The target is an SDR family NAD(P)-dependent oxidoreductase from Streptomyces brevispora: MPPTTWWRPSHRYGRARYRQHHQPRQHGGADRPDGGAAYSATKAALAALTRAWAAEFSPSGVRVNTIAPGPVVTAADPELIAQLGSTTLLDRPAQANEIAEVIAFLASSKASYVTGAVIPADGGRSAV

The starting design is a 64-residue minibinder: MMYLQVIIKVNGKTTIIFVPVYSDDEDDVKEYVKEIVKEAVKELEKLKKKYPDLKFEINVYKLN

Structure prediction before any mutation:
């Protein structure tokens, strides 16, 4: 079981700060085969979990969704990210703010009727 | 691949967002999370211009 490391930004009154947080070890080592079948099984599991948690937490007023981002520009491995971006319908990777805007929307009252959804923000990559 | 659980509270109302991340390098994921959270804070801060008493909190957990 690999150790878990978390980033936990928290704050009061409108800002977040980063905090590294250890999680308990997860049972069972992950076997992560390359290719579409492993990705599809993982995506299906998150979709099912998203729906189950949305149903479980709705009486408390908690909405639960999944964003499935495509490749995102980071400081790491820009050539690989550009390659992955060329596989999307938009023919580019996303900037971090493009994913963040979806996150902020889902957190806002403008998304008050959105729960249990898996939302691809991947430049159309999953449509093909 | 890592899976992130992003828990956001806005004026006491909680939203949970799951985000898959296609990397198992902890430093790469750290930078990815830092950039995403930084940009999400910017978007939520724009809402404070309309709602000055808005309060929010973002926490990110790795799922194993």
């Amino acid at each position: 079981m690999p150790p878990t490391t978390w980033w936990r930004p928290s704050h009061r009154y409108g800002r977040a700060r980063y905090r590294q947080h250890h999680q308990p070890r997860q049972h069972g080592g992950a076997d992560r085969p390359d290719g579409g079948a492993a990705y599809s099984a993982t995506k299906a599991a998150l979709a099912a979990l998203t729906r189950a948690w949305a149903a479980e937490f709705s009486p408390s007023g908690v909405r639960v969704n999944t964003i499935a981002p495509g490749p995102v520009v980071t400081a790491a491995d820009p050539e690989l990210i550009a390659q992955l971006g060329s596989t999307t319908l938009l023919d580019r990777p996303a900037q971090a703010n493009e994913i963040a805007e979806v996150i902020a929307f889902l957190a806002s009252s403008k998304a008050s009727y959105v729960t249990g959804a898996v939302i691809p923000a991947d430049g159309g990559r999953s449509a093909v | 691949m890592m899976y992130l659980q992003v828990i956001i509270k806005v004026n006491g109302k909680t939203t949970i967002i799951f985000v898959p991340v296609y990397s198992d390098d902890e430093d790469d994921v750290k930078e990815y999370v830092k950039e995403i959270v930084k940009e999400a804070v910017k978007e939520l801060e724009k809402l404070k211009k309309k709602y000055p008493d808005l309060k929010f909190e973002i926490n990110v957990y790795k799922l194993n």

The binder's second strand pairs with the target's strand at Arg63 to Ile67. Its side chains reach the target helix bearing Leu46 and Trp53, while the binder's helix lies against target Ala96 to Ala104. All structures and effects on binding here are computed predictions, not measurements.

## Step 1

What does Y22E+L44M do? It scores far below the starting design. Binder Tyr22, in a loop, hydrogen-bonds to and rests against target Tyr39, while helix residue Leu44 touches target Ala104. The mutant cannot be placed reliably, so neither its contacts nor the mutation responsible can be identified. The start remains the working design.

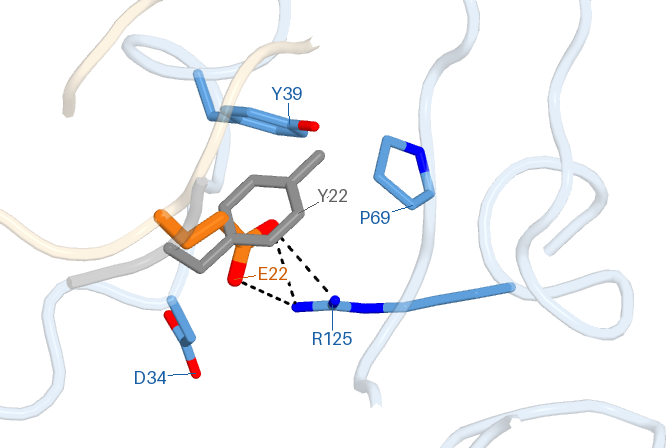
Y22E near target Tyr39 and Pro69, with the old side chain gray, the new one orange and target residues blue. Here and below, any dashes link polar atoms that lie close in one sampled model; the text counts only contacts that most of the models share.

## Step 2

How does F18L+A40S fare? It scores above the start and becomes the working design. On the binder's second strand, Phe18 contacts target Trp53, Val64 and Thr66. Leu18 trades Val64 for Leu46 and Leu49, keeping the backbone hydrogen bonds to target Asn65 and Ile67. A branched side chain may fit this hydrophobic patch better than a flat ring, though the two mutations are not separated. Binder position 40 only grazes the target either way.

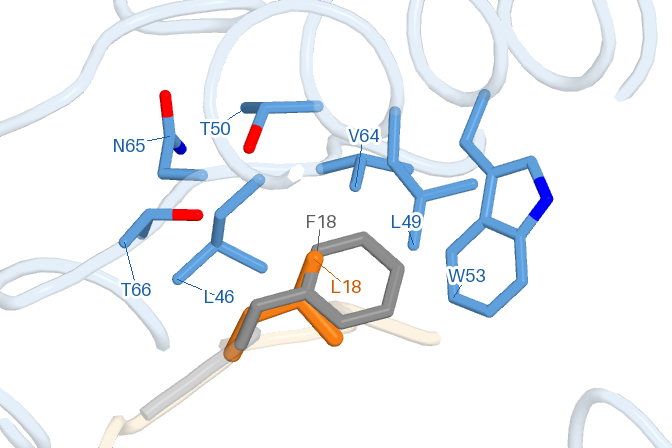
F18L among target Leu46, Leu49, Trp53 and Thr66.

## Step 3

What about M1L+N64L, at the binder's two ends? It scores level with the working design and is set aside. The pose shifts, and Leu1, unlike Met1, touches target Thr42 and forms a backbone hydrogen bond with target Tyr18. At the other end, Asn64's contact with target Pro24 gives way to a brush with Arg15. Gain and loss may cancel.

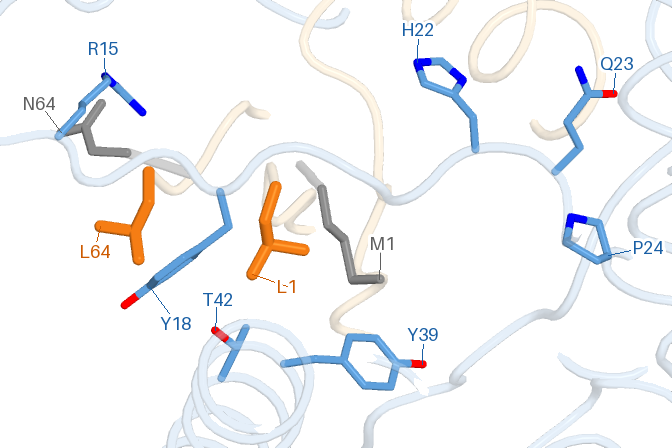
M1L and N64L with target Arg15, Tyr18, Pro24 and Thr42.

## Step 4

Where does E39Q+I58L land? It is a poorer predicted binder and is dropped. Gln39, on the binder's helix, retains glutamate's contacts with target Ala96 and Asn97 but lacks its charge. On the third strand, Ile58 touches target Ala16 and makes backbone hydrogen bonds with Arg15 and Arg17, whereas Leu58 merely skims Arg17. Either loss could matter.

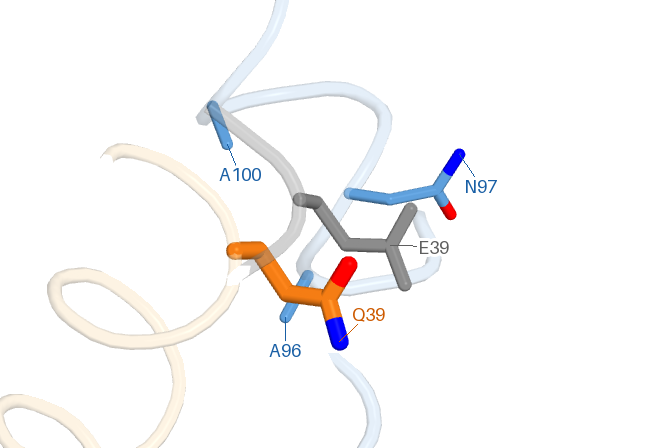
E39Q beside target Ala96, Asn97 and Ala100.

## Step 5

And E39L alone? It scores far below the working design and is discarded. Leu39 still meets target Ala96 and Asn97 and adds Ala100, but the pose shifts and binder Glu43 loses its own contact with Ala100. Glutamate may suit this spot because a negative charge is favorable near the start of a helix, here the target's.

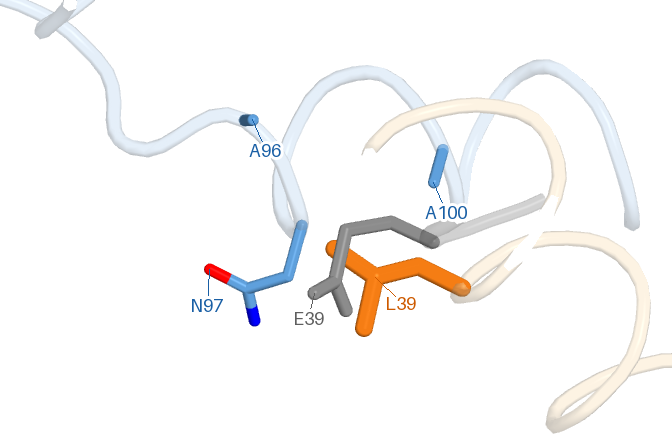
E39L beside target Ala96, Asn97 and Ala100.

## Step 6

What comes of V37F+Y51F? The score is essentially unchanged, and the working design stays. Binder Val37 hardly reaches target Ala16, while the larger Phe37 rests on target Ile103. Loop position 51 has no lasting target contact with either ring. The added hydrophobic contact brings no net gain.

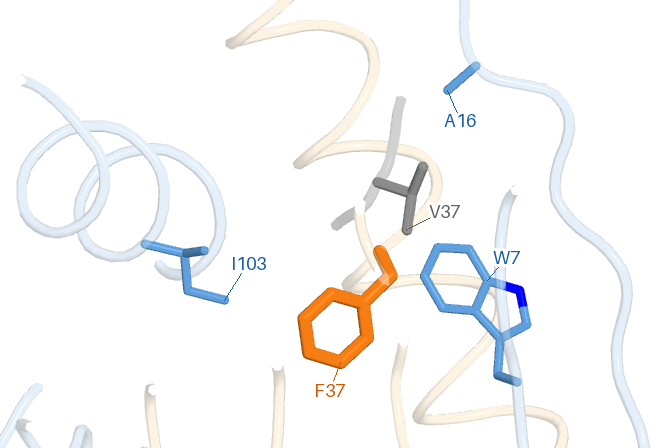
V37F with target Trp7, Ala16 and Ile103.

## Step 7

Does V19I, one extra carbon on the second strand, matter? It gives a better predicted binder and is carried forward. Both residues sit against target Pro69, so the contacts alone do not explain the gain. Isoleucine keeps valine's strand-friendly branching and plausibly fills the space more completely.

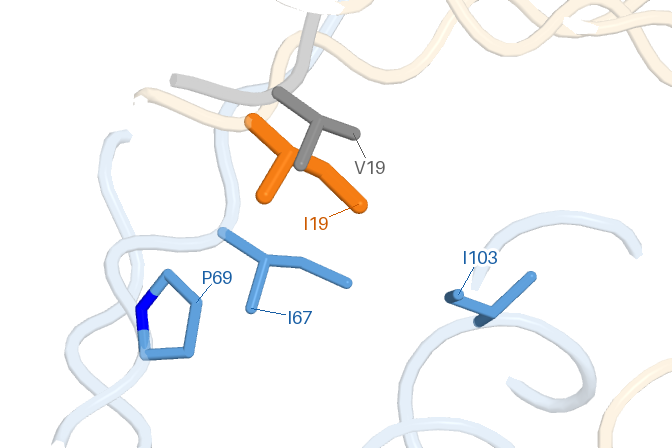
V19I near target Ile67, Pro69 and Ile103.

## Step 8

What does the charge reversal E45K do? It scores about the same and is not kept. The pose shifts, but this binder helix position has no stable target contact with either charge, which may explain the tolerance.

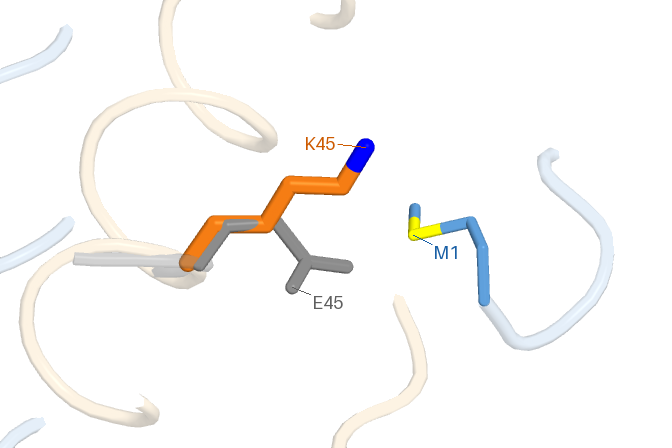
E45K near target Met1, with the old binder overlaid on the new pose.

## Step 9

How does Y32S+E39Q compare? It falls far below the working design and is dropped. Binder Tyr32 lies against target Val72, whereas the small Ser32 only brushes Thr74. Gln39 again keeps its neighbors. The pose shifts, and a new salt bridge from binder Asp24 to target Arg25 does not compensate. Losing the ring probably hurts, but its share cannot be separated from that of E39Q.

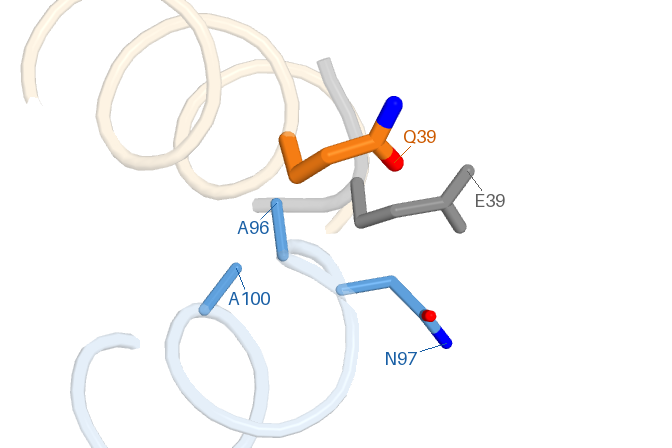
E39Q with target Ala96, Asn97 and Ala100.

## Step 10

What happens with K30R? The score holds steady, and the working design stands. This binder helix position stays positive, and neither side chain engages the target consistently, so there is little for the swap to alter.

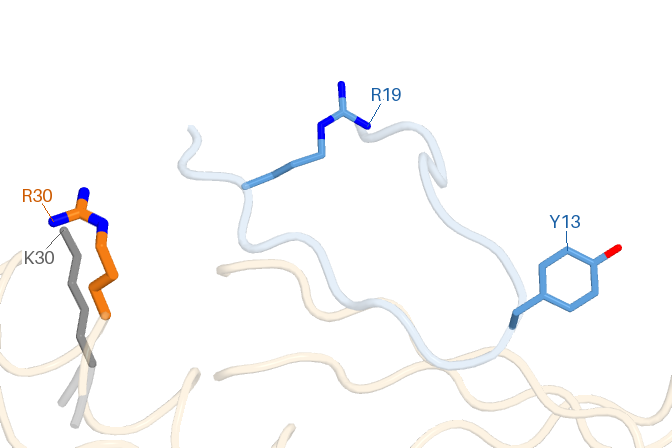
K30R near target Tyr13 and Arg19.

## Step 11

What is the effect of T14I+S40A? It scores on a par with the working design and is set aside. Although the pose shifts, binder Ile14 touches target Val62 as threonine does, and Ala40 grazes target Ala100 and Ile103 as serine does. Undoing A40S at no apparent cost hints that Leu18 drives the gain in step 2.

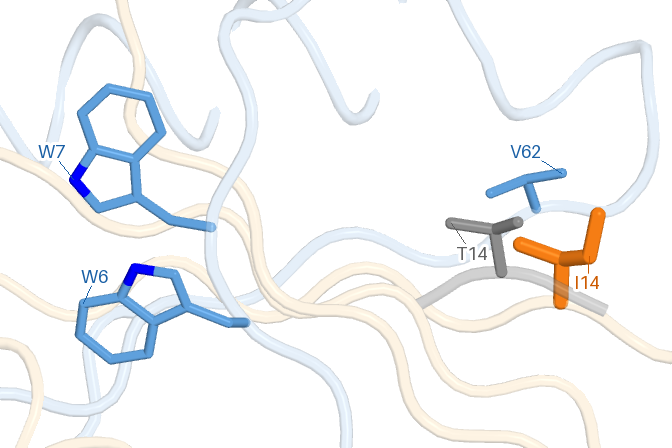
T14I with target Trp6, Trp7 and Val62.

## Step 12

How does T15S+I36V, which trims a carbon from each residue, turn out? It is a poorer predicted binder and is not kept. Binder Thr15 hydrogen-bonds to target Arg63 and touches Ala107; serine keeps a hydroxyl but loses the bond. Binder Ile36 fits against target Ala96 and Ile99, which valine scarcely reaches. Both spots loosen, and either could account for the decline.

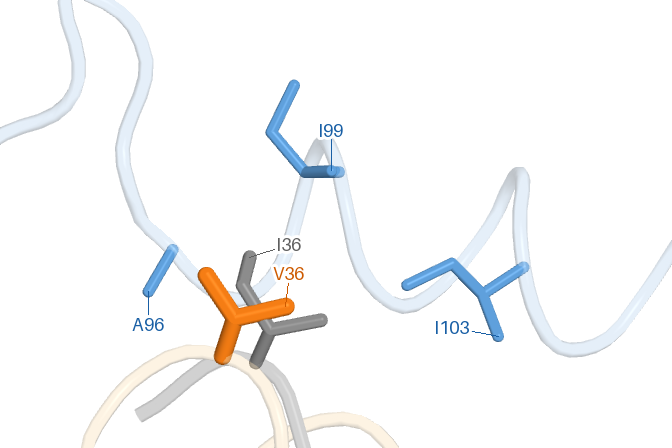
I36V facing target Ala96, Ile99 and Ile103.

## Step 13

What about T14F+N64M? The score does not move appreciably, so the working design stays. Binder Phe14 has the same target partner, Val62, as threonine and isoleucine, suggesting that extra bulk here finds little to grip. Binder position 64 has no persistent contact before or after.

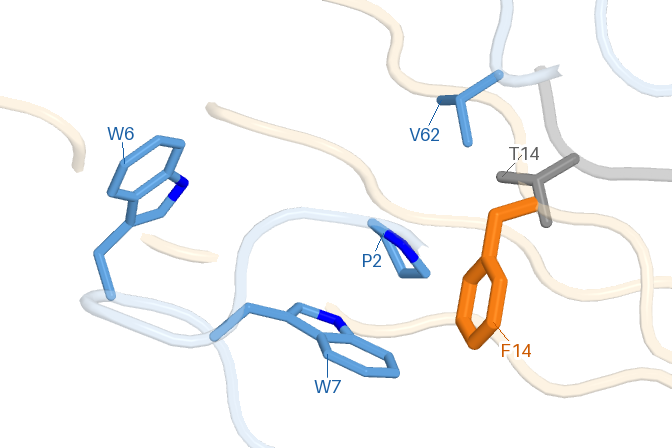
T14F with target Trp6, Trp7 and Val62.

## Step 14

Where do the two aromatic rings of P20Y+V29F leave the design? It scores below the working design, and both are dropped. Binder Pro20 nestles among target Leu46, Ala68 and Pro69. In a shifted pose, Tyr20 keeps Leu46, reaches Tyr39 and Thr42 and gains a backbone hydrogen bond to Ile67, but gives up Ala68 and Pro69. Binder position 29 stays clear of the target. Proline's compact fit may be worth more than the new contacts.

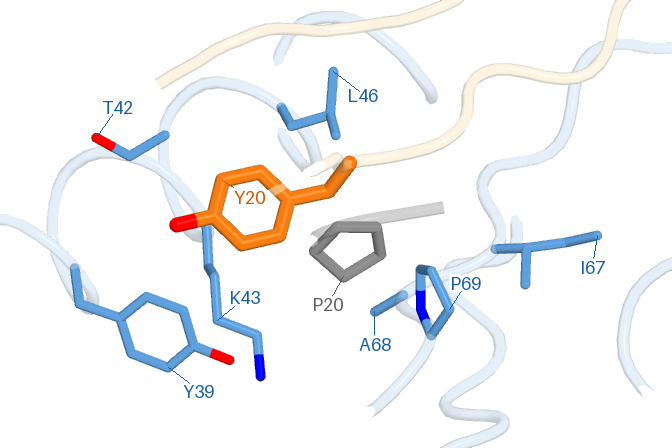
P20Y among target Tyr39, Thr42, Leu46, Ala68 and Pro69.

## Step 15

What does Y22K+E31D bring? It is a far poorer predicted binder and is discarded. The binder adopts a different pose, with Lys22 hydrogen-bonded to the backbone of target Ser60, and Asp31 lacking glutamate's faint contact with target Thr74 and Ala75. Tyr22 has no steady target contact in the working design, so the cause is unclear. As in step 1, a large drop accompanies a charge at position 22, but never in isolation.

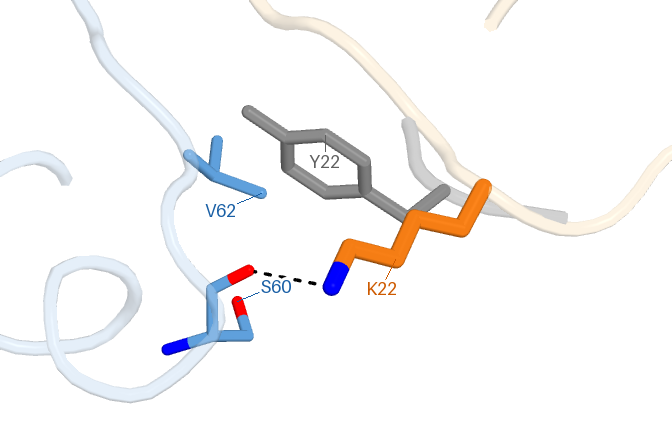
Y22K near target Ser60 and Val62, with the old binder overlaid on the new pose.

## Step 16

How does Y3L+L47M perform? It scores above the working design and replaces it. On the first strand, Leu3 keeps tyrosine's contact with target Leu46, while helix residue Met47 newly brushes target Ser108. The pose shifts, bringing binder Tyr22, Tyr61 and Lys62 against target Tyr39, Trp7 and Tyr18, respectively. A smaller residue at position 3 may let the binder settle better, though Met47 could also contribute.

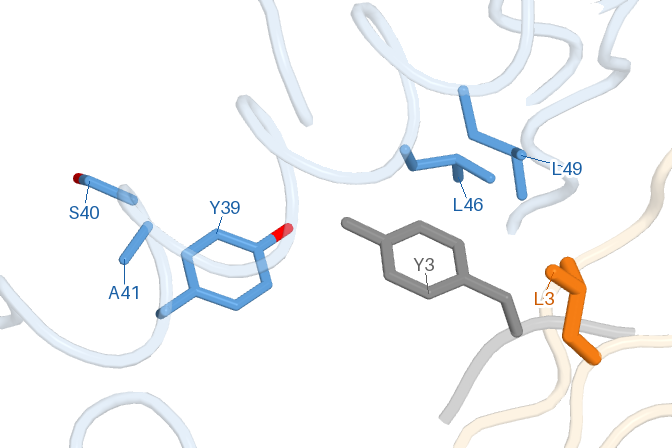
Y3L near target Tyr39, Leu46 and Leu49.

## What this target wants

The best design carries Y3L+F18L+V19I+A40S+L47M. It is a far better predicted binder than the start, with a confidently modelled interface: MMLLQVIIKVNGKTTIILIPVYSDDEDDVKEYVKEIVKESVKELEKMKKKYPDLKFEINVYKLN

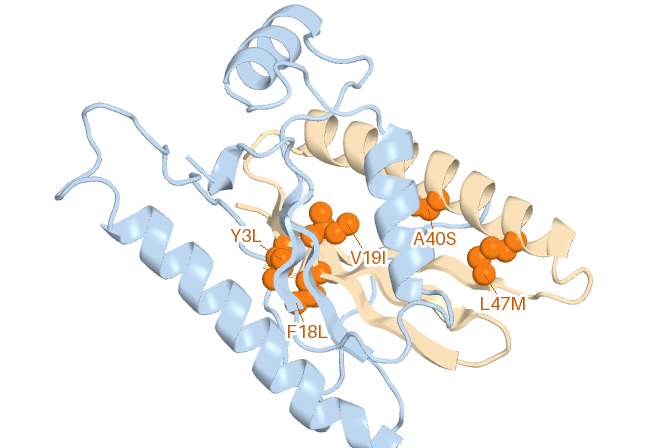
The final complex, with the target pale blue, the binder pale orange and side chains that differ from the start as orange spheres.

The predictions favor a binder strand whose Ile16 and Leu18 pair through the backbone with target Arg63, Asn65 and Ile67. Along it, they favor threonine at 15 for the bond to target Arg63, leucine at 18 against target Leu49 and Trp53, isoleucine at 19 on target Pro69, and compact proline at 20. Leucine at binder position 3 appears to suit target Leu46.

On the binder's helix, they favor Tyr32 against target Val72, Ile36 against Ala96 and Ile99, and Glu39 beside Asn97. Of all these preferences, only Ile19 and Glu39 rest on single mutations.

The predictions argue against leucine, and perhaps glutamine, at binder position 39, and more tentatively against shrinking residues 15, 32 or 36, enlarging 20, or charging 22. The changes tried at binder positions 14, 30, 45, 51 and 64 make little predicted difference.